# Mutating a nanobody against aminoglycoside N(6')-acetyltransferase type 1

The target is aminoglycoside N(6')-acetyltransferase type 1 from Klebsiella pneumoniae.

Target sequence: MSIQHFQTKLGITKYSIVTNSNDSVTLRLMTEHDLAMLYEWLNRSHIVEWWGGEEARPTLADVQEQYLPSVLAQESVTPYIAMLNGEPIGYAQSYVALGSGDGWWEEETDPGVRGIDQLLANASQLGKGLGTKLVRALVELLFNDPEVTKIQTDPSPSNLRAIRCYEKAGFERQGTVTTPDGPAVYMVQTRQAFERTRSVA

Starting nanobody, numbered sequentially along the chain: EVQLVESGGRLVRTGGSLRLSCAASGSTSSIRYMGWFRQAPGKEREVVALINTGDGSTWHADFVKGRFTISRDNAKNTVYLQMNSLKPEDTAVYYCAANKFLRRKLYWGQGTQVTVSS

The predicted pose of the binder on its target:
Amino acid sequence: MSIQHFQTKLGITKYSIVTNSNDSVTLRLMTEHDLAMLYEWLNRSHIVEWWGGEEARPTLADVQEQYLPSVLAQESVTPYIAMLNGEPIGYAQSYVALGSGDGWWEEETDPGVRGIDQLLANASQLGKGLGTKLVRALVELLFNDPEVTKIQTDPSPSNLRAIRCYEKAGFERQGTVTTPDGPAVYMVQTRQAFERTRSVA
Amino acid sequence: EVQLVESGGRLVRTGGSLRLSCAASGSTSSIRYMGWFRQAPGKEREVVALINTGDGSTWHADFVKGRFTISRDNAKNTVYLQMNSLKPEDTAVYYCAANKFLRRKLYWGQGTQVTVSS
Repeated sequence: MSIQHFQTKLGITKYSIVTNSNDSVTLRLMTEHDLAMLYEWLNRSHIVEWWGGEEARPTLADVQEQYLPSVLAQESVTPYIAMLNGEPIGYAQSYVALGSGDGWWEEETDPGVRGIDQLLANASQLGKGLGTKLVRALVELLFNDPEVTKIQTDPSPSNLRAIRCYEKAGFERQGTVTTPDGPAVYMVQTRQAFERTRSVA
Repeated sequence: EVQLVESGGRLVRTGGSLRLSCAASGSTSSIRYMGWFRQAPGKEREVVALINTGDGSTWHADFVKGRFTISRDNAKNTVYLQMNSLKPEDTAVYYCAANKFLRRKLYWGQGTQVTVSS
């Protein structure tokens, strides 16, 4: 049983999940004490651009509602805060693809598929490799659970920075798919691919 | 709490036109996208068209391009689906849906029946 499964089953949020993929970028579980910070991040212009647009800016109440334990469980979301040198630098989340419903991943039959989303809080840190380090940390964290078989992501076709970031982190494009949010580039990293890169001397 | 109310579905002849409306009410402040889905008898629900409530950009499924157009009024809480050159295979229940920021699940309307006769 992975730490992630254990926390989900028991609702415990005090575990720290440490990845050692690079220069001190680590992930910890988000708690309710992070919500004011996340709310402020989600309203920054470089994040709003890709996370909803100007007219869909969340209120603090929207953020509080989304991160209720019951909502997270219903949507199968596990939220994380990315840390660098003891400072929060971003947000990440994982979700279970099977059973998403509402037009999401309706053809998926493998319970071991996880999806990911992430953001960096500071615009000044964009384009400096931190996004790739964050994604690698998240991939490593998820594959520590032996039930995880494949990790997916679905960036907008126009989000070339995100697509390149995922490629550098070991994801491969599978094609364009239609989602309820519009067209997306479907990208995956299988457990087999992940383990192959770890075994290279 | 977002409520979505569709209207405008009815019987029309092949080649006809129809306009569907969807009004959103309740907690609408962070709706990110709205759109139309449809479900024909014995088929799975499929996305027809989407509109971004921020920049107004739209997306249409290939099977409706050139025939259907999604739009939004200035109030930003009502979306429309203009349906032209209707075919019998367009017969379905049409559902309005909305996505709020951060929520992965959609809010759904109750649906409106469109029937296209030969």

All structures and effects described here are computed predictions rather than measurements.

## Round 1

We mutate the binder's CDR3: L to S at position 102 and K to G at position 105. L102 rests against target L42, V63, Q66 and Y67, while K105 touches target E75 and hydrogen-bonds to the backbone of target S100.

Looking at this pair, the predicted binding verdict is unfavorable, so the starting design remains the parent sequence. No reliable binding arrangement emerges. Lost side-chain contacts or a floppier loop could be responsible.

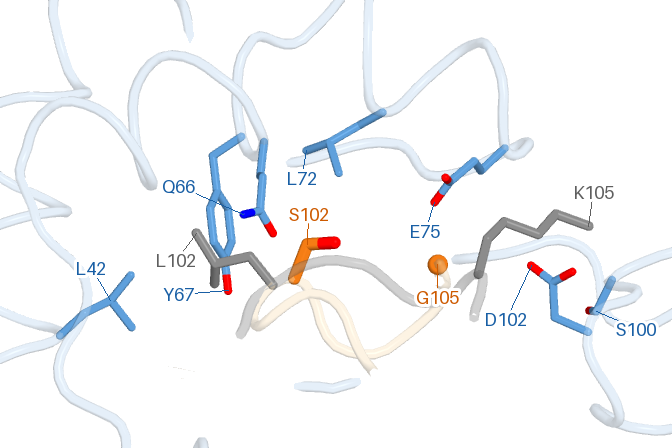
Binder L to S at position 102 and K to G at position 105, with old side chains gray, new ones orange, and target residues including L42, Q66 and E75 blue. Each close-up shows one of several predicted models, with close polar atoms joined by dashes; the text follows the consensus of the predictions, so the two can differ.

## Round 2

In CDR1, we try S to Y at position 29 and R to D at position 32. S29 only grazes the target, while R32 touches target G52 and A56 and forms a salt bridge with target D181.

As a result of these mutations, predicted affinity holds, and we keep the parent sequence. The binder shifts, and Y29 lies against target residues including P58, Q66 and Y67. Binder D32 sits near target D181, so repulsion may offset the added packing.

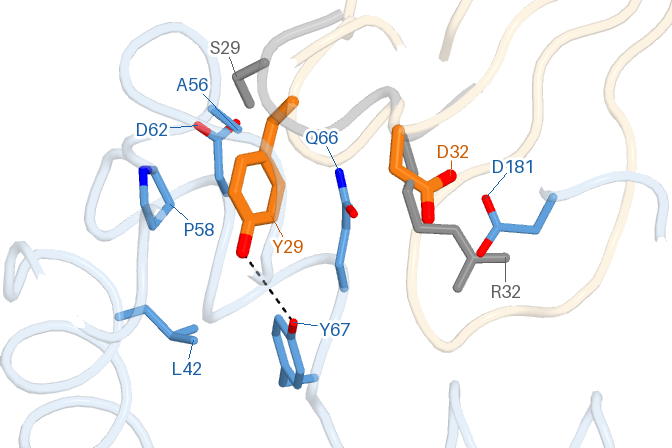
S to Y at position 29 and R to D at position 32 near target P58, Y67 and D181, with the old binder overlaid on the new pose.

## Round 3

Next, T to R at position 53, in CDR2, accompanies L to S at position 102. T53 brushes target E55, and L102 contacts target L42, V63, Q66 and Y67.

For this binder, the pair is predicted to be binding-neutral and is not kept. R53 remains peripheral, while S102 retains target Q66 and Y67, including a backbone hydrogen bond to the former. Serine's tolerance here suggests that glycine at position 105 is the larger problem in round 1.

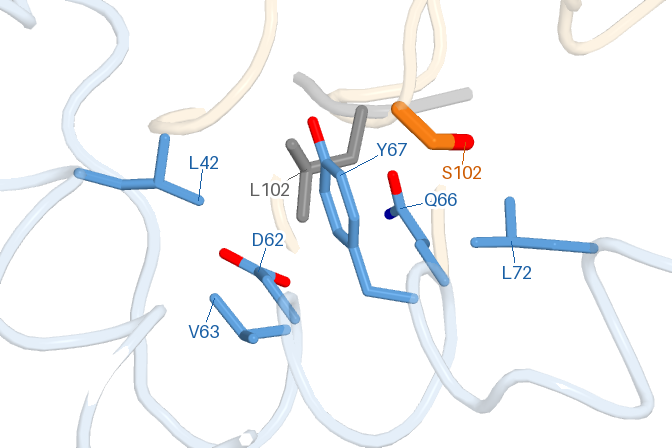
L to S at position 102 beside target L42, V63, Q66 and Y67.

## Round 4

The mutation is Y to T at position 33, in CDR1, where the tyrosine leans on target D181.

Looking at this mutation, the predicted verdict is favorable, and T33 enters the parent sequence. It hydrogen-bonds to target D181, whose carboxylate probably suits a compact hydroxyl donor better than a bulky ring.

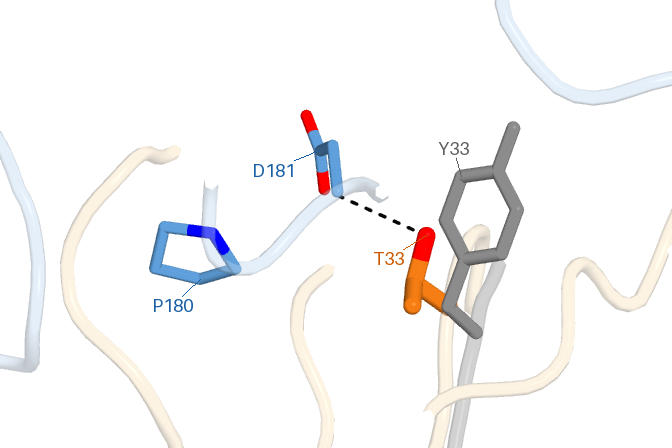
Y to T at position 33 beside target P180 and D181.

## Round 5

We try I to Q at position 31, in CDR1, and L to Q at position 50, in CDR2. I31 skims target A56, and L50 sits against target P180.

Modelled affinity holds after these mutations, leaving the parent sequence unchanged. Q31 hardly engages, while Q50 hydrogen-bonds to the target backbone at P180 and G182. Those bonds may merely compensate for losses, including salt bridges elsewhere.

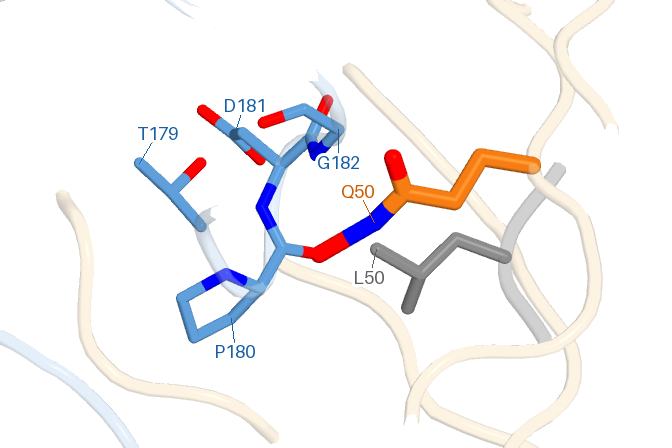
L to Q at position 50 near target P180, D181 and G182.

## Round 6

The mutations are R to N at position 32 and R to P at position 103, in CDR3. R32 pairs with target D181, while R103 pairs with target E75 and touches target Q66 and V71.

For this binder, the combination is predicted to hinder binding severely, and we discard it. The binder shifts, with N32 hydrogen-bonding to target D181 and P103 meeting target Y67 and L72. Both salt bridges disappear and proline may distort the loop, but neither mutation can be blamed alone.

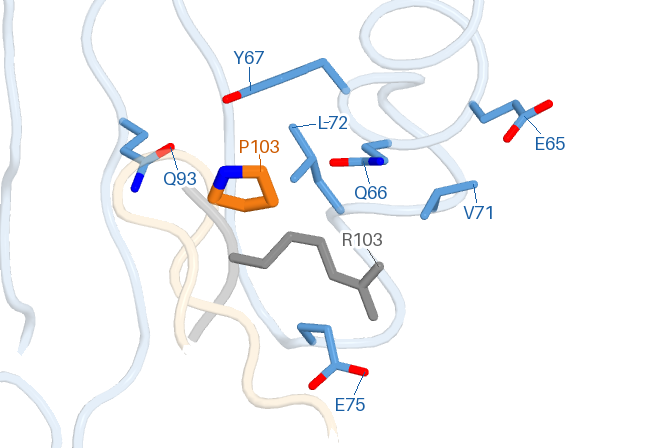
R to P at position 103 among target Q66, Y67, L72 and E75.

## Round 7

We mutate K to Y at position 105. In the current parent sequence, K105 lies along target Q74 and E75 and makes a backbone hydrogen bond to the latter.

The predicted binding verdict is strongly unfavorable, so lysine stays. The binder cannot be placed with confidence, leaving no new contacts to interpret. Tyrosine may be too bulky for this polar, acidic spot.

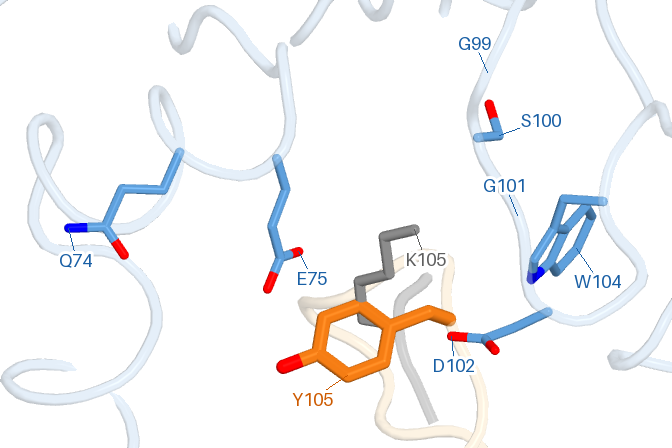
K to Y at position 105 with target Q74, E75 and S100.

## Round 8

Now F to L at position 101 accompanies K to Y at position 105. F101, in CDR3, nestles against target L42, W51 and P58, and K105 contacts target Q74 and E75.

As a result of the pair, predicted affinity decreases sharply, and the parent sequence stands. Again there is no trustworthy pose. Y105 is damaging by itself, so we learn only that L101 does not rescue it.

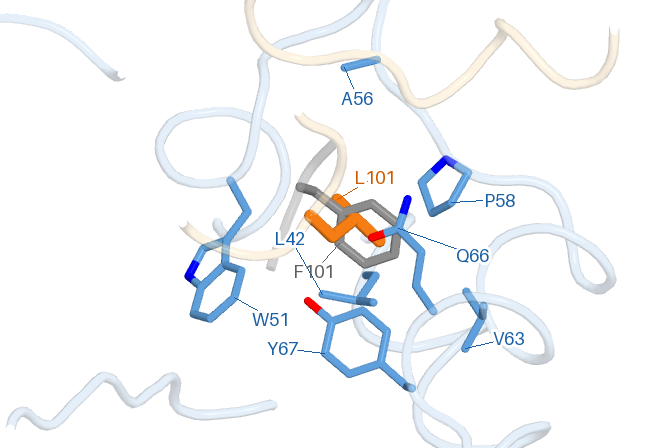
F to L at position 101 with target L42, W51 and P58.

## Round 9

We combine K to H at position 105 with Y to R at position 107, both in CDR3. K105 adjoins target Q74 and E75, while Y107 scarcely reaches target E65.

For this binder, the changes are computed to be binding-neutral and are not carried forward. H105 touches target E75 and hydrogen-bonds to the target backbone at Q74 and S100, while R107 finds no consistent partner. Histidine may preserve a polar fit that glycine and tyrosine cannot.

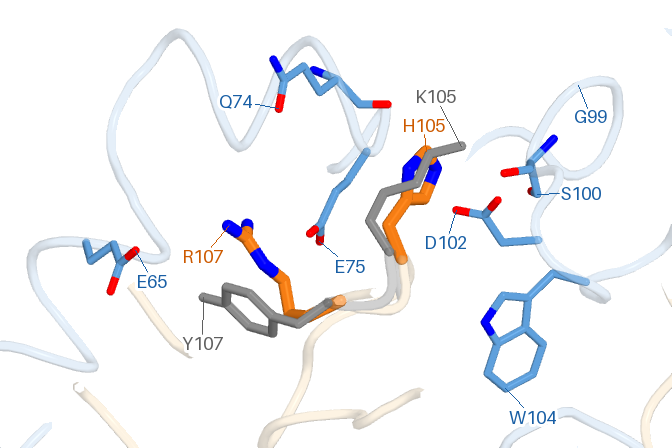
K to H at position 105 and Y to R at position 107 with target E65, Q74, E75 and S100.

## Round 10

Still in CDR3, we try N to T at position 99 and R to E at position 103. N99 hydrogen-bonds to target D181. R103 contacts target Q66 and V71 and forms a salt bridge with target E75.

Looking at this pair, the predicted verdict is slightly favorable, and both join the parent sequence. T99 keeps the hydrogen bond and adds packing against target D181, while E103 retains only target Q66. Either could supply the gain, but the salt bridge appears dispensable, so its loss alone is unlikely to explain round 6.

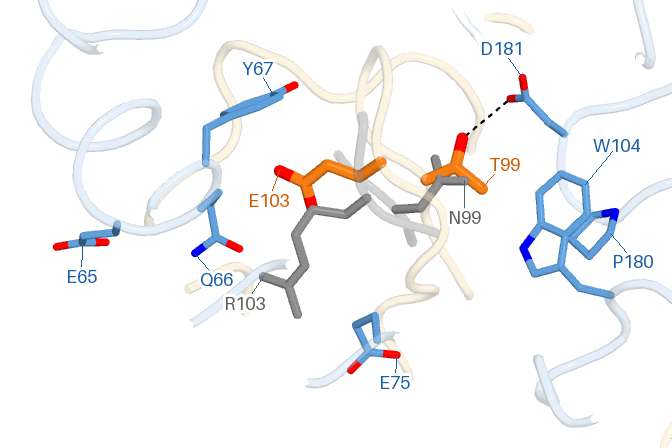
N to T at position 99 and R to E at position 103 with target Q66, E75 and D181.

## Round 11

In CDR1, we mutate S to L at position 30 and R to L at position 32. S30 touches target P58, and R32 forms its salt bridge with target D181.

As a result of these mutations, predicted affinity increases, and the parent sequence takes both. Each leucine meets target W51, and L30 keeps the contact with target P58. Together they plausibly bury enough nonpolar surface to outweigh the lost charge pair.

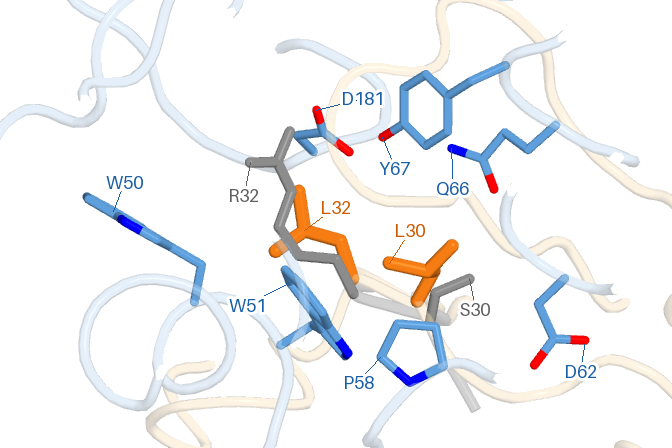
S to L at position 30 and R to L at position 32 with target W51, P58 and D181.

## Round 12

We try T to L at position 53. This CDR2 threonine now hydrogen-bonds to the backbone of target W51.

For this binder, the mutation probably hinders predicted binding, so threonine stays. L53 only brushes target W51, G52 and G53. Leucine has no hydroxyl to make the bond, which may account for the apparent loss. Arginine's tolerance in round 3 comes from a parent sequence lacking that bond.

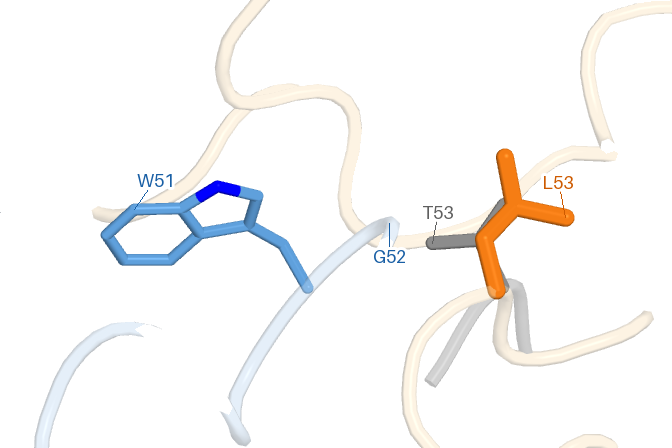
T to L at position 53 beside target W51 and G52.

## Round 13

The mutations are L to W at position 30 and L to I at position 32. Both leucines contact target W51, and L30 also touches target P58.

Looking at these mutations, the computed binding verdict is unfavorable, and the leucines remain. W30 additionally reaches target L42, V63 and Q66, while I32 touches target W51 and D181. The broader contacts do not explain the decline, though hydrogen bonds lost from binder E1 and S27 to target E65 may contribute.

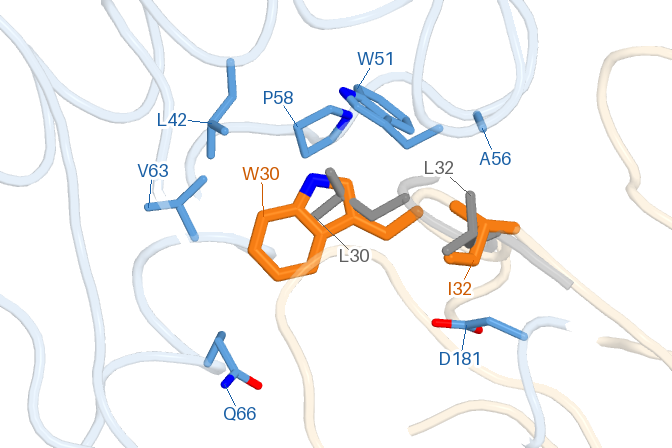
L to W at position 30 and L to I at position 32 among target L42, W51, P58 and D181.

## Round 14

In CDR3, we try F to V at position 101 and R to I at position 104. F101 now sits among target L42, I47, W50, W51 and L119. R104 lies against target Y95 and W104 and forms salt bridges with target D117 and D154.

As a result of the pair, expected affinity decreases steeply, and we keep the parent sequence. No dependable complex is predicted. Valine may underfill the hydrophobic pocket, and isoleucine cannot pair with the aspartates, but their separate costs are unknown.

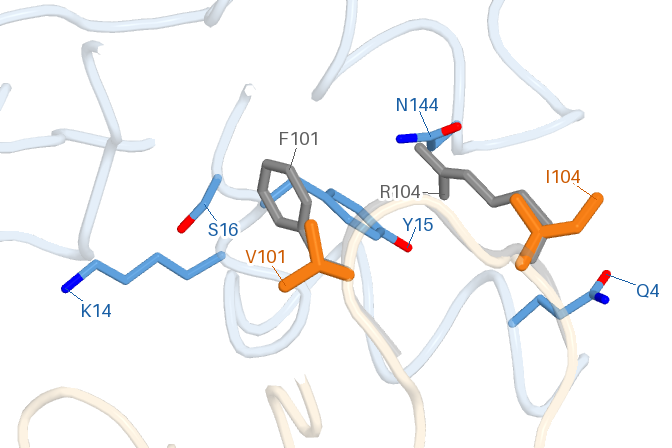
F to V at position 101 and R to I at position 104 with target K14, Y15 and N144, with the old binder overlaid on the new pose.

## What the predictions favor

The best design comes from round 11 and carries L30, L32, T33, T99 and E103. It is predicted to bind far better than the start, with moderate confidence in its interface.

Final sequence: EVQLVESGGRLVRTGGSLRLSCAASGSTSLILTMGWFRQAPGKEREVVALINTGDGSTWHADFVKGRFTISRDNAKNTVYLQMNSLKPEDTAVYYCAATKFLERKLYWGQGTQVTVSS

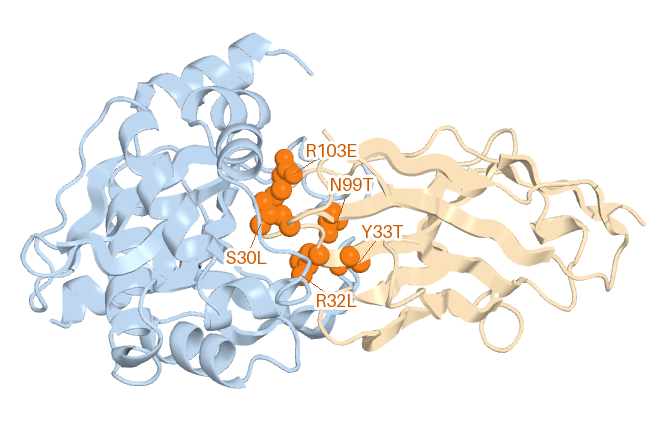
The final complex, with the target pale blue, the binder pale orange and mutated side chains as orange spheres.

The predictions favor a CDR3 that places a large aromatic residue at position 101 in the pocket around target W50 and W51, and a positive residue at position 104 beside target D117 and D154. Leucines at binder positions 30 and 32 jointly cover target W51. Small hydroxyl-bearing residues suit positions 33 and 99, next to target D181, and probably position 53, next to the target backbone.

They favor lysine or histidine at position 105 and argue against tyrosine, and probably glycine, there. Other choices to avoid are the binder pairs V101 with I104, N32 with P103, and W30 with I32. Extra contacts do not guarantee better predicted binding, and the starting salt bridges from positions 32 and 103 can be given up when the replacements fit.